A nanobody against an Alteromonadaceae ApeI dehydratase-like protein

The starting design is a 125-residue nanobody that sits across strands, loops and helices of an ApeI dehydratase-like domain-containing protein from Alteromonadaceae. All structures and binding outcomes here come from prediction rather than measurement.

Target sequence: MTDIHALKALFNAQEGPDITAIKMDEASAEITLKVSEDLAWFDGHFPDHKVLPGVVQIDWAGKLAKALFISDSRFHQLTNIKFKTMVMPGAQMQLTLNHNADKGSVSFHFSNETDSFSTGSFKFSAS

Starting nanobody: EVQLVESGGGVVQPGRSLRLSCAASGFTISKALMHWVRQAPGKGLEWIGNIYQGGLPTYNPSLKSLVTISRDDSTNTLYLQMNSLRAEDTAIYYCARGGVYLLDSGGVPLGLKYWGKGTLVTVSS

This is the structural model for those sequences.
Amino acid sequence: MTDIHALKALFNAQEGPDITAIKMDEASAEITLKVSEDLAWFDGHFPDHKVLPGVVQIDWAGKLAKALFISDSRFHQLTNIKFKTMVMPGAQMQLTLNHNADKGSVSFHFSNETDSFSTGSFKFSAS
Amino acid sequence: EVQLVESGGGVVQPGRSLRLSCAASGFTISKALMHWVRQAPGKGLEWIGNIYQGGLPTYNPSLKSLVTISRDDSTNTLYLQMNSLRAEDTAIYYCARGGVYLLDSGGVPLGLKYWGKGTLVTVSS
């Protein structure tokens, strides 16, 4: 059974997004989340410039994309990755996922009302 | 053309189990968001649950212990297994495709465009 609690459990404590809502249709998800100031990702690196690492954004998007849209498939490829704006501690943002079931791909976009933070695409192959 | 045809309804005694089928044509069911919805006599629509394109079901919290949603991709068919049926489960049962919903809401999705004709389940001694 997939619910917000189960989706949060995909991540270790202090490493995952604070998911507050998910709106879904047949081909997409719009995930409302908060980047907690307490995340382990902010400890010890760049004391004057704490930002959420790009690889963490990819990990969050990938795990959620797989859980929501992909069954019995494994990750194959990551393409068209762009990081546009730094994600700061405490940021509130949306993760938009768009699933193309024919191609086995899910695109992702982290954004808020004023900024685009990152974009990219996952390709999943049948097992 | 999209078609959804429910079957498996009928008269059943309380406490029994029943499996409903929804045969889909005009699209691939494994690439769709599919729902079961029911309407009891004189009542509004009640969402039972759905199944994602990835094959994982979600359920109305009030019904999740009583129902199981599954699909057979090789026959393009959606199923609803209902157990321990009660008189209050008497309803017309529909399968539907699409719509927009909030995860964990338990409500009927907005904008369900494709519906079957329904199959009547009567739970009666």

Numbering is sequential along each chain, with no antibody scheme, and all mutations are in the binder. In CDR3, Tyr101 and Leu103 make backbone hydrogen bonds with target Met24 and Ile22, and Arg97 forms a salt bridge with target Glu26. CDR1 adds a salt bridge from Lys31 to target Asp102, while Tyr52 in CDR2 rests on target Thr2 and Met24. This design is the current lead until a variant beats it.

What does Leu56Gly in CDR2 do? It gives a large predicted loss. The leucine only grazes target Thr2 and Ala67, yet without it the binder cannot be placed reliably. Glycine may leave the loop too flexible.

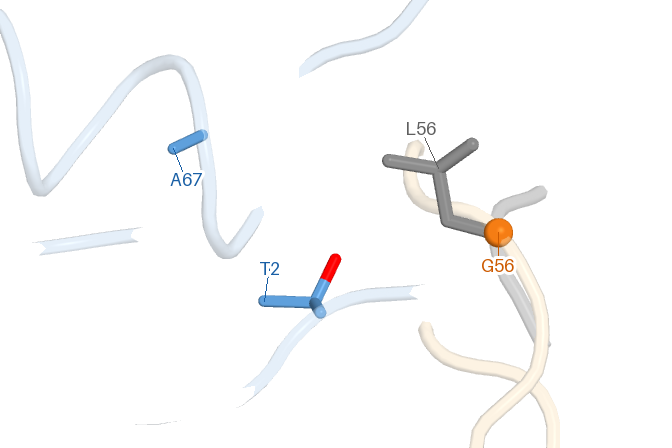
Leu56Gly is overlaid on the earlier pose near target Thr2 and Ala67, with the old side chain gray, the new residue orange and target residues blue. In every panel, a dashed line is a polar contact in that particular model; the text follows the consensus of the predictions, so the two can differ.

How does Tyr52Val in CDR2 fare? The modelled interaction gets stronger, making this the current lead. Valine keeps the contact with target Met24 and trades Thr2 for Leu68. The binder shifts: its Gln53 and Gly54 gain backbone hydrogen bonds to target Leu68, and Gln53 meets target Phe69. The Lys31 salt bridge is lost, as is packing against target Met1 and Asp3. A smaller hydrophobic side chain probably lets CDR2 settle against the target helix.

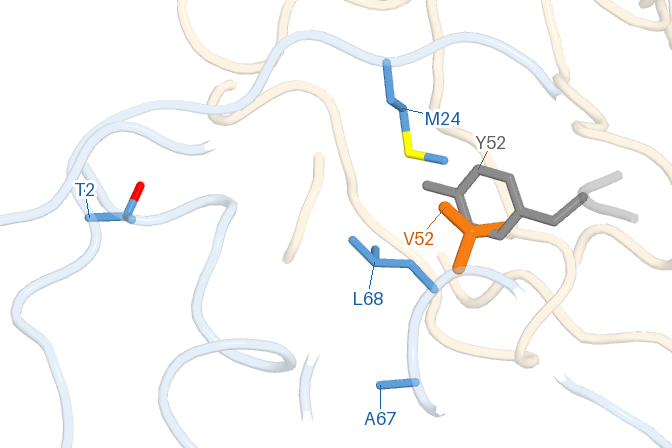
Tyr52Val is shown with target Thr2, Met24, Ala67 and Leu68.

What follows from Lys31Arg in CDR1 with Asp104Pro in CDR3? The pair is predicted to strengthen binding, and both carry forward. Arginine restores the salt bridge to target Asp102, whereas lysine only brushes target Glu26. Proline lies against target Ala21, as aspartate does, but removes a negative charge that starts out near target Asp3. Either mutation could account for the gain.

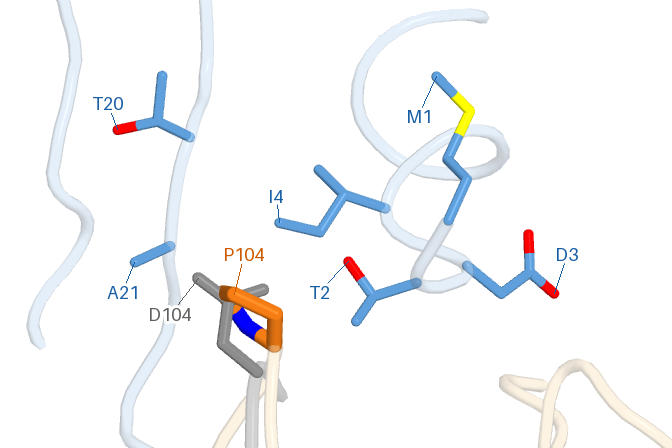
Asp104Pro is shown with target Met1 through Ile4, Thr20 and Ala21.

What about Ala32Gly in CDR1 with Leu103Thr in CDR3? Predicted binding is about the same, so the current lead stays. Either residue at 32 scarcely reaches target Glu26. Threonine keeps the backbone bond and packing with target Ile22 but loses Asp3 and Ile4. A new hydrogen bond from binder Ser30 to target Ser71 may compensate.

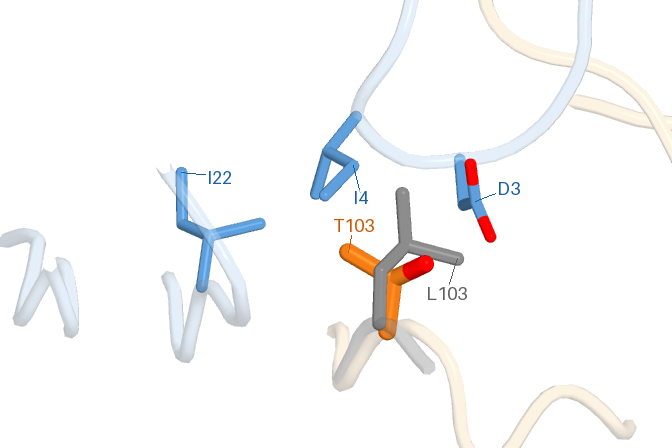
Leu103Thr appears beside target Asp3, Ile4 and Ile22.

And Leu103Thr alone? The calculation again shows no real preference, and leucine stays. Threonine holds target Ile4 and Ile22 but loses Asp3, while binder Tyr101 loses its packing against target Met24. The preserved backbone bond to Ile22 may matter more than the choice between these side chains.

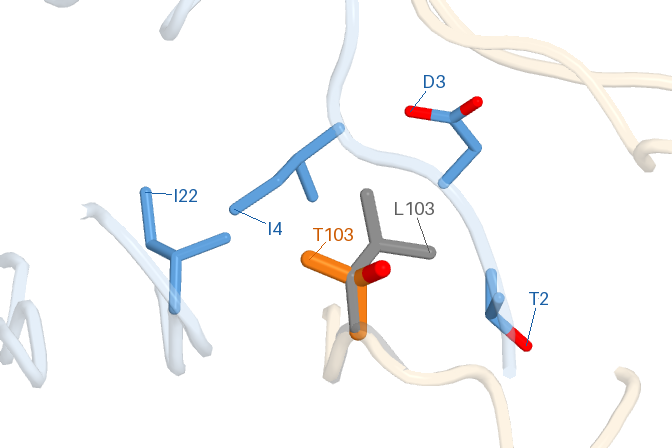
Leu103Thr appears beside target Thr2, Asp3, Ile4 and Ile22.

How do Arg97Lys and Tyr101Phe in CDR3 affect the complex? They are predicted to stabilize it, and this variant becomes the current lead. Lysine keeps the salt bridge to target Glu26, and phenylalanine keeps the backbone bond and packing with target Met24. A ring without a hydroxyl may suit that nonpolar neighbor, but the unchanged contacts do not explain the gain.

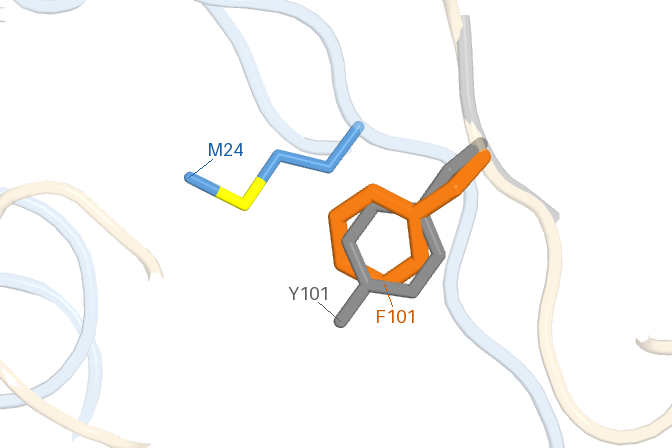
Tyr101Phe is drawn with target Met24.

What happens with Val52Pro in CDR2 and Phe101Ile in CDR3? The variant is strongly disfavored by the calculation and has no dependable pose. Both original residues press against target Met24. Proline may distort the backbone, and branched isoleucine may fit poorly where a flat ring lay.

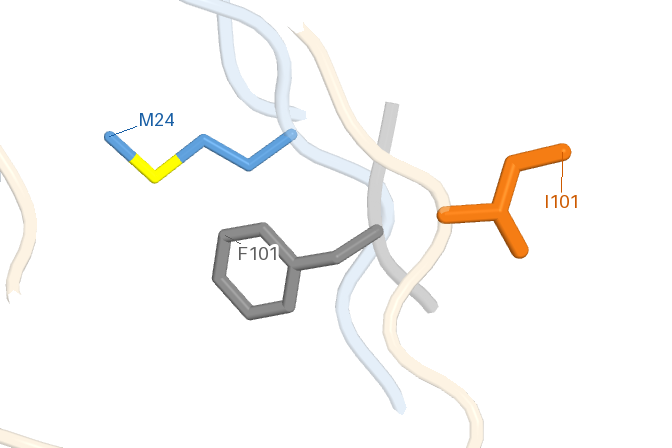
Phe101Ile is overlaid on the earlier pose beside target Met24.

Where do Gly54Trp in CDR2 and Pro104Leu in CDR3 take the design? The modelled interaction gets much weaker, with no clear placement. Gly54 bonds to the backbone of target Leu68, an approach that tryptophan could obstruct. Pro104 rests against target Thr2 and Ala21 in the current lead, and leucine lacks its rigidity. Either could be responsible.

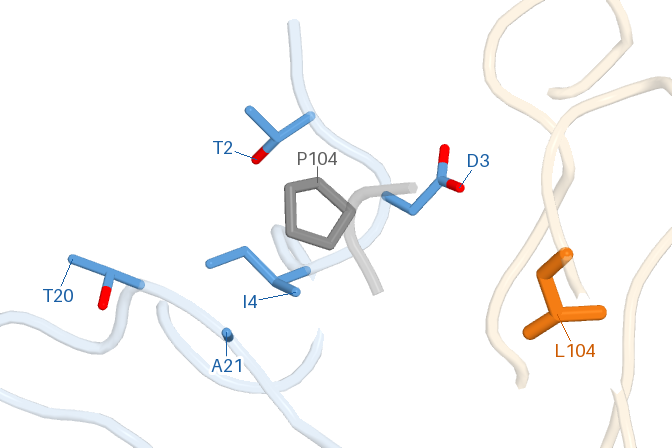
Pro104Leu is overlaid on the earlier pose near target Thr2, Asp3, Ile4, Thr20 and Ala21.

What comes of pairing Gly98Lys with Phe101Ile in CDR3? A large predicted loss results, and the pose is uncertain. Gly98 lightly touches target Glu26, so lysine offers a complementary charge but may lack room. Removing the ring from target Met24 could also explain the result.

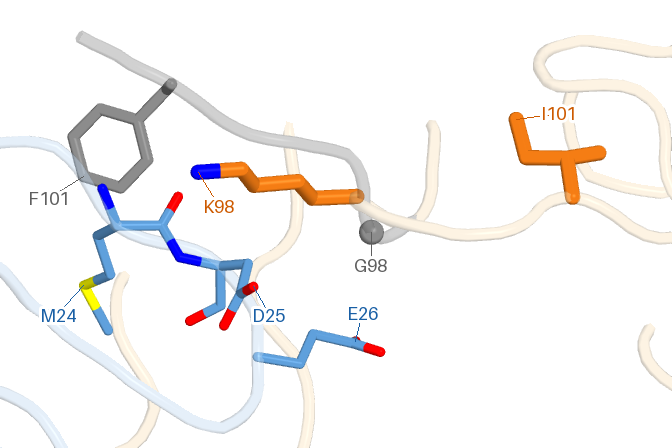
Phe101Ile and Gly98Lys are overlaid on the earlier pose near target Met24, Asp25 and Glu26.

How does Arg31Glu in CDR1 fare with Pro57Thr in CDR2? The pair is predicted to weaken binding greatly. Arginine contacts target Ala101 and pairs with target Asp102, while glutamate finds no lasting partner. Position 57 skims target Ala6 either way. Charge reversal is the likelier cause, though it is not tested alone.

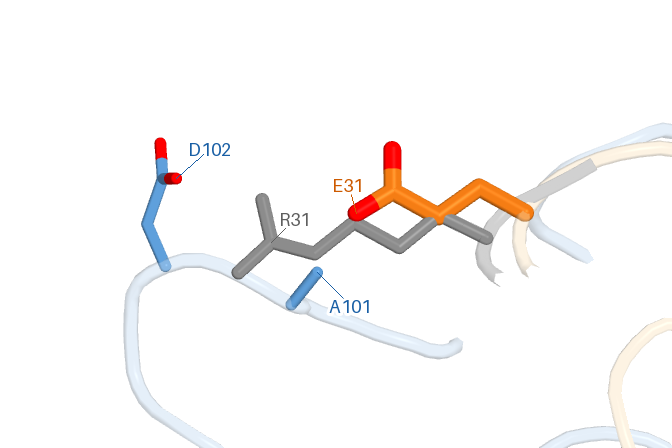
Arg31Glu is shown with target Ala101 and Asp102.

What do Gly54Leu and Pro57Asn do in CDR2? They are predicted to destabilize the complex severely, leaving no trustworthy pose. As with tryptophan, bulk at 54 may disrupt the backbone bond to target Leu68. Pro57 hardly meets target Ala6, but could help shape the loop.

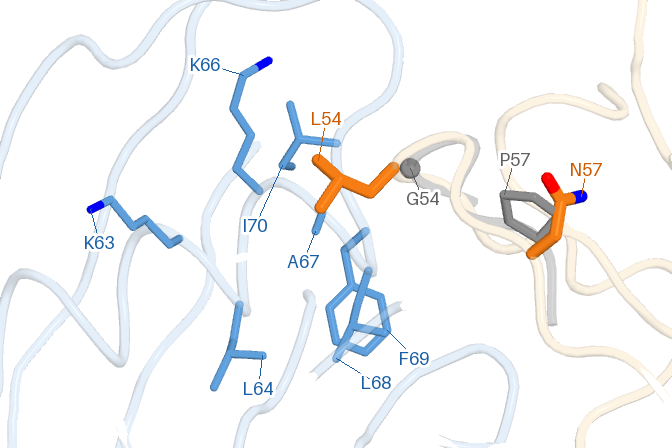
Gly54Leu and Pro57Asn are overlaid on the earlier pose near target Lys63, Leu64 and Lys66 through Ile70.

What is the effect of Lys97Arg with Gly106Ile in CDR3? The modelled interaction gets weaker. The contacts do not show why: the salt bridge to target Glu26 persists, and neither residue at 106 steadily engages the target. Lysine may fit better at 97, or the loop may need glycine at 106.

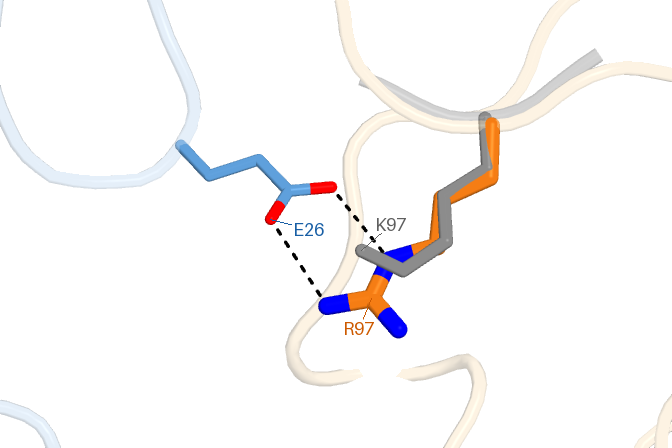
Lys97Arg is drawn with target Glu26.

How about Gln53Pro in CDR2 with Gly98Ser in CDR3? The calculation heavily disfavors them and cannot settle on a pose. Gln53 hydrogen-bonds to the backbones of target Glu26 and Leu68 and leans on Phe69. Proline has neither its side-chain amide nor a backbone NH, and serine may add crowding near target Glu26.

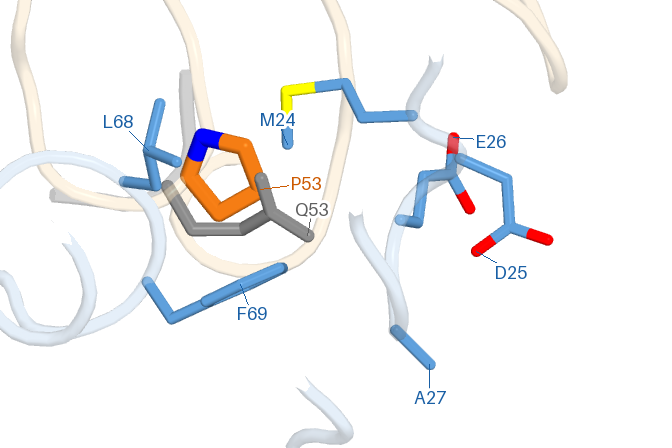
Gln53Pro is shown with target Met24 through Ala27, Leu68 and Phe69.

What results from Tyr59Trp in CDR2 with Phe101Ala in CDR3? Predicted binding falls sharply, and no reliable arrangement emerges. Tyr59 only brushes target Asp3, whereas Phe101 lies against target Met24. Losing that ring is a plausible cause, although the larger tryptophan may contribute.

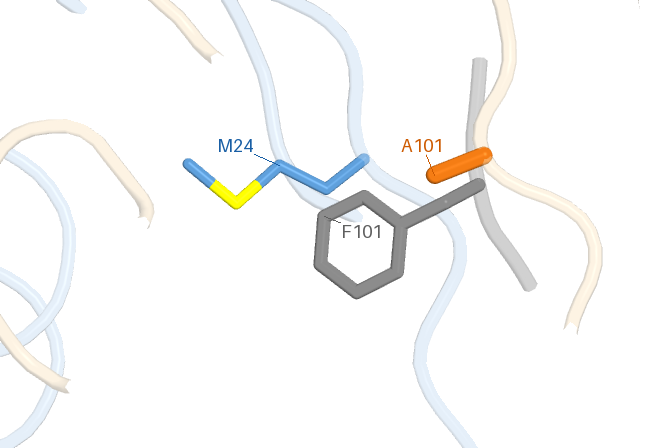
Phe101Ala is overlaid on the earlier pose beside target Met24.

What do Leu33Lys in CDR1 and Gln53Arg in CDR2 bring? The predicted loss is large, with the binder's position unresolved. Leu33 nestles against target Asp25 and Glu26 and hydrogen-bonds to Glu26 through its backbone, while Gln53 links that loop to the target helix. Positive charges might seem to suit this acidic patch, but fit and hydrogen bonding appear to matter more.

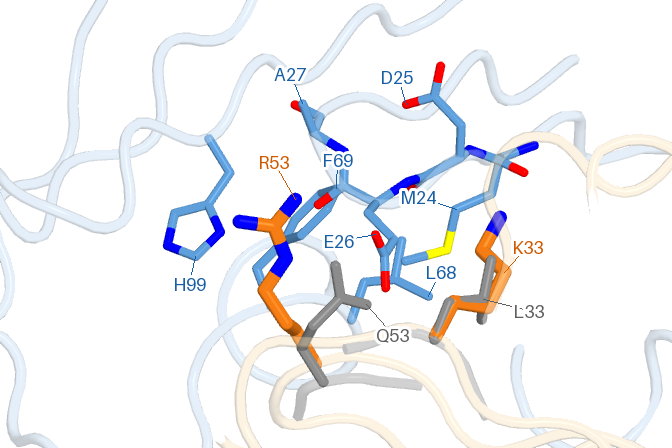
Gln53Arg and Leu33Lys are overlaid on the earlier pose near target Met24 through Ala27, Leu68, Phe69 and His99.

The best design overall carries Lys31Arg, Tyr52Val, Arg97Lys, Tyr101Phe and Asp104Pro. It shows a large predicted gain over the start, with moderate confidence in its modelled interface.

Final nanobody: EVQLVESGGGVVQPGRSLRLSCAASGFTISRALMHWVRQAPGKGLEWIGNIVQGGLPTYNPSLKSLVTISRDDSTNTLYLQMNSLRAEDTAIYYCAKGGVFLLPSGGVPLGLKYWGKGTLVTVSS

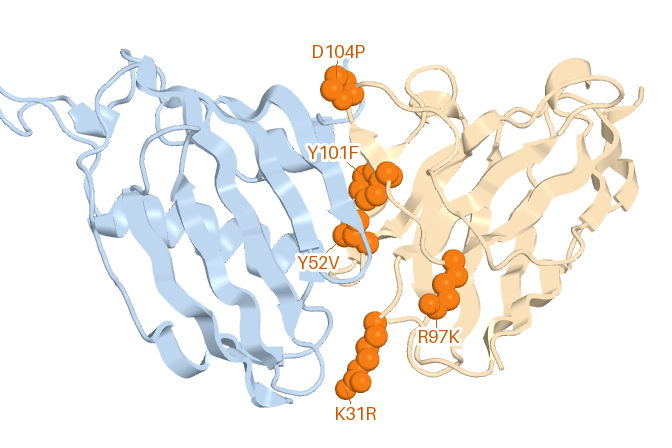
The final complex has the target in pale blue, the binder in pale orange and the mutated side chains as orange spheres.

The predictions favor a binder whose positions 101 and 103 pair with the backbone of the target strand at Met24 and Ile22, while Gln53 and Gly54 bond to target Leu68. Around target Met24, they favor a compact hydrophobic valine at binder position 52 and an aromatic ring at 101. Position 103 accepts leucine or threonine. The favored designs also have positive side chains at 31 and 97 facing target Asp102 and Glu26, leucine at 33, proline at 104, and leucine at 56, which ends up against target Ala6 and Leu7.

The calculations argue against glycine at binder position 56. They also disfavor variants with bulk at 54, proline at 52 or 53, a negative charge at 31, added positive charges at 33 and 53, or loss of Gly98 or the ring at 101, though these warnings rest on paired mutations and are less certain.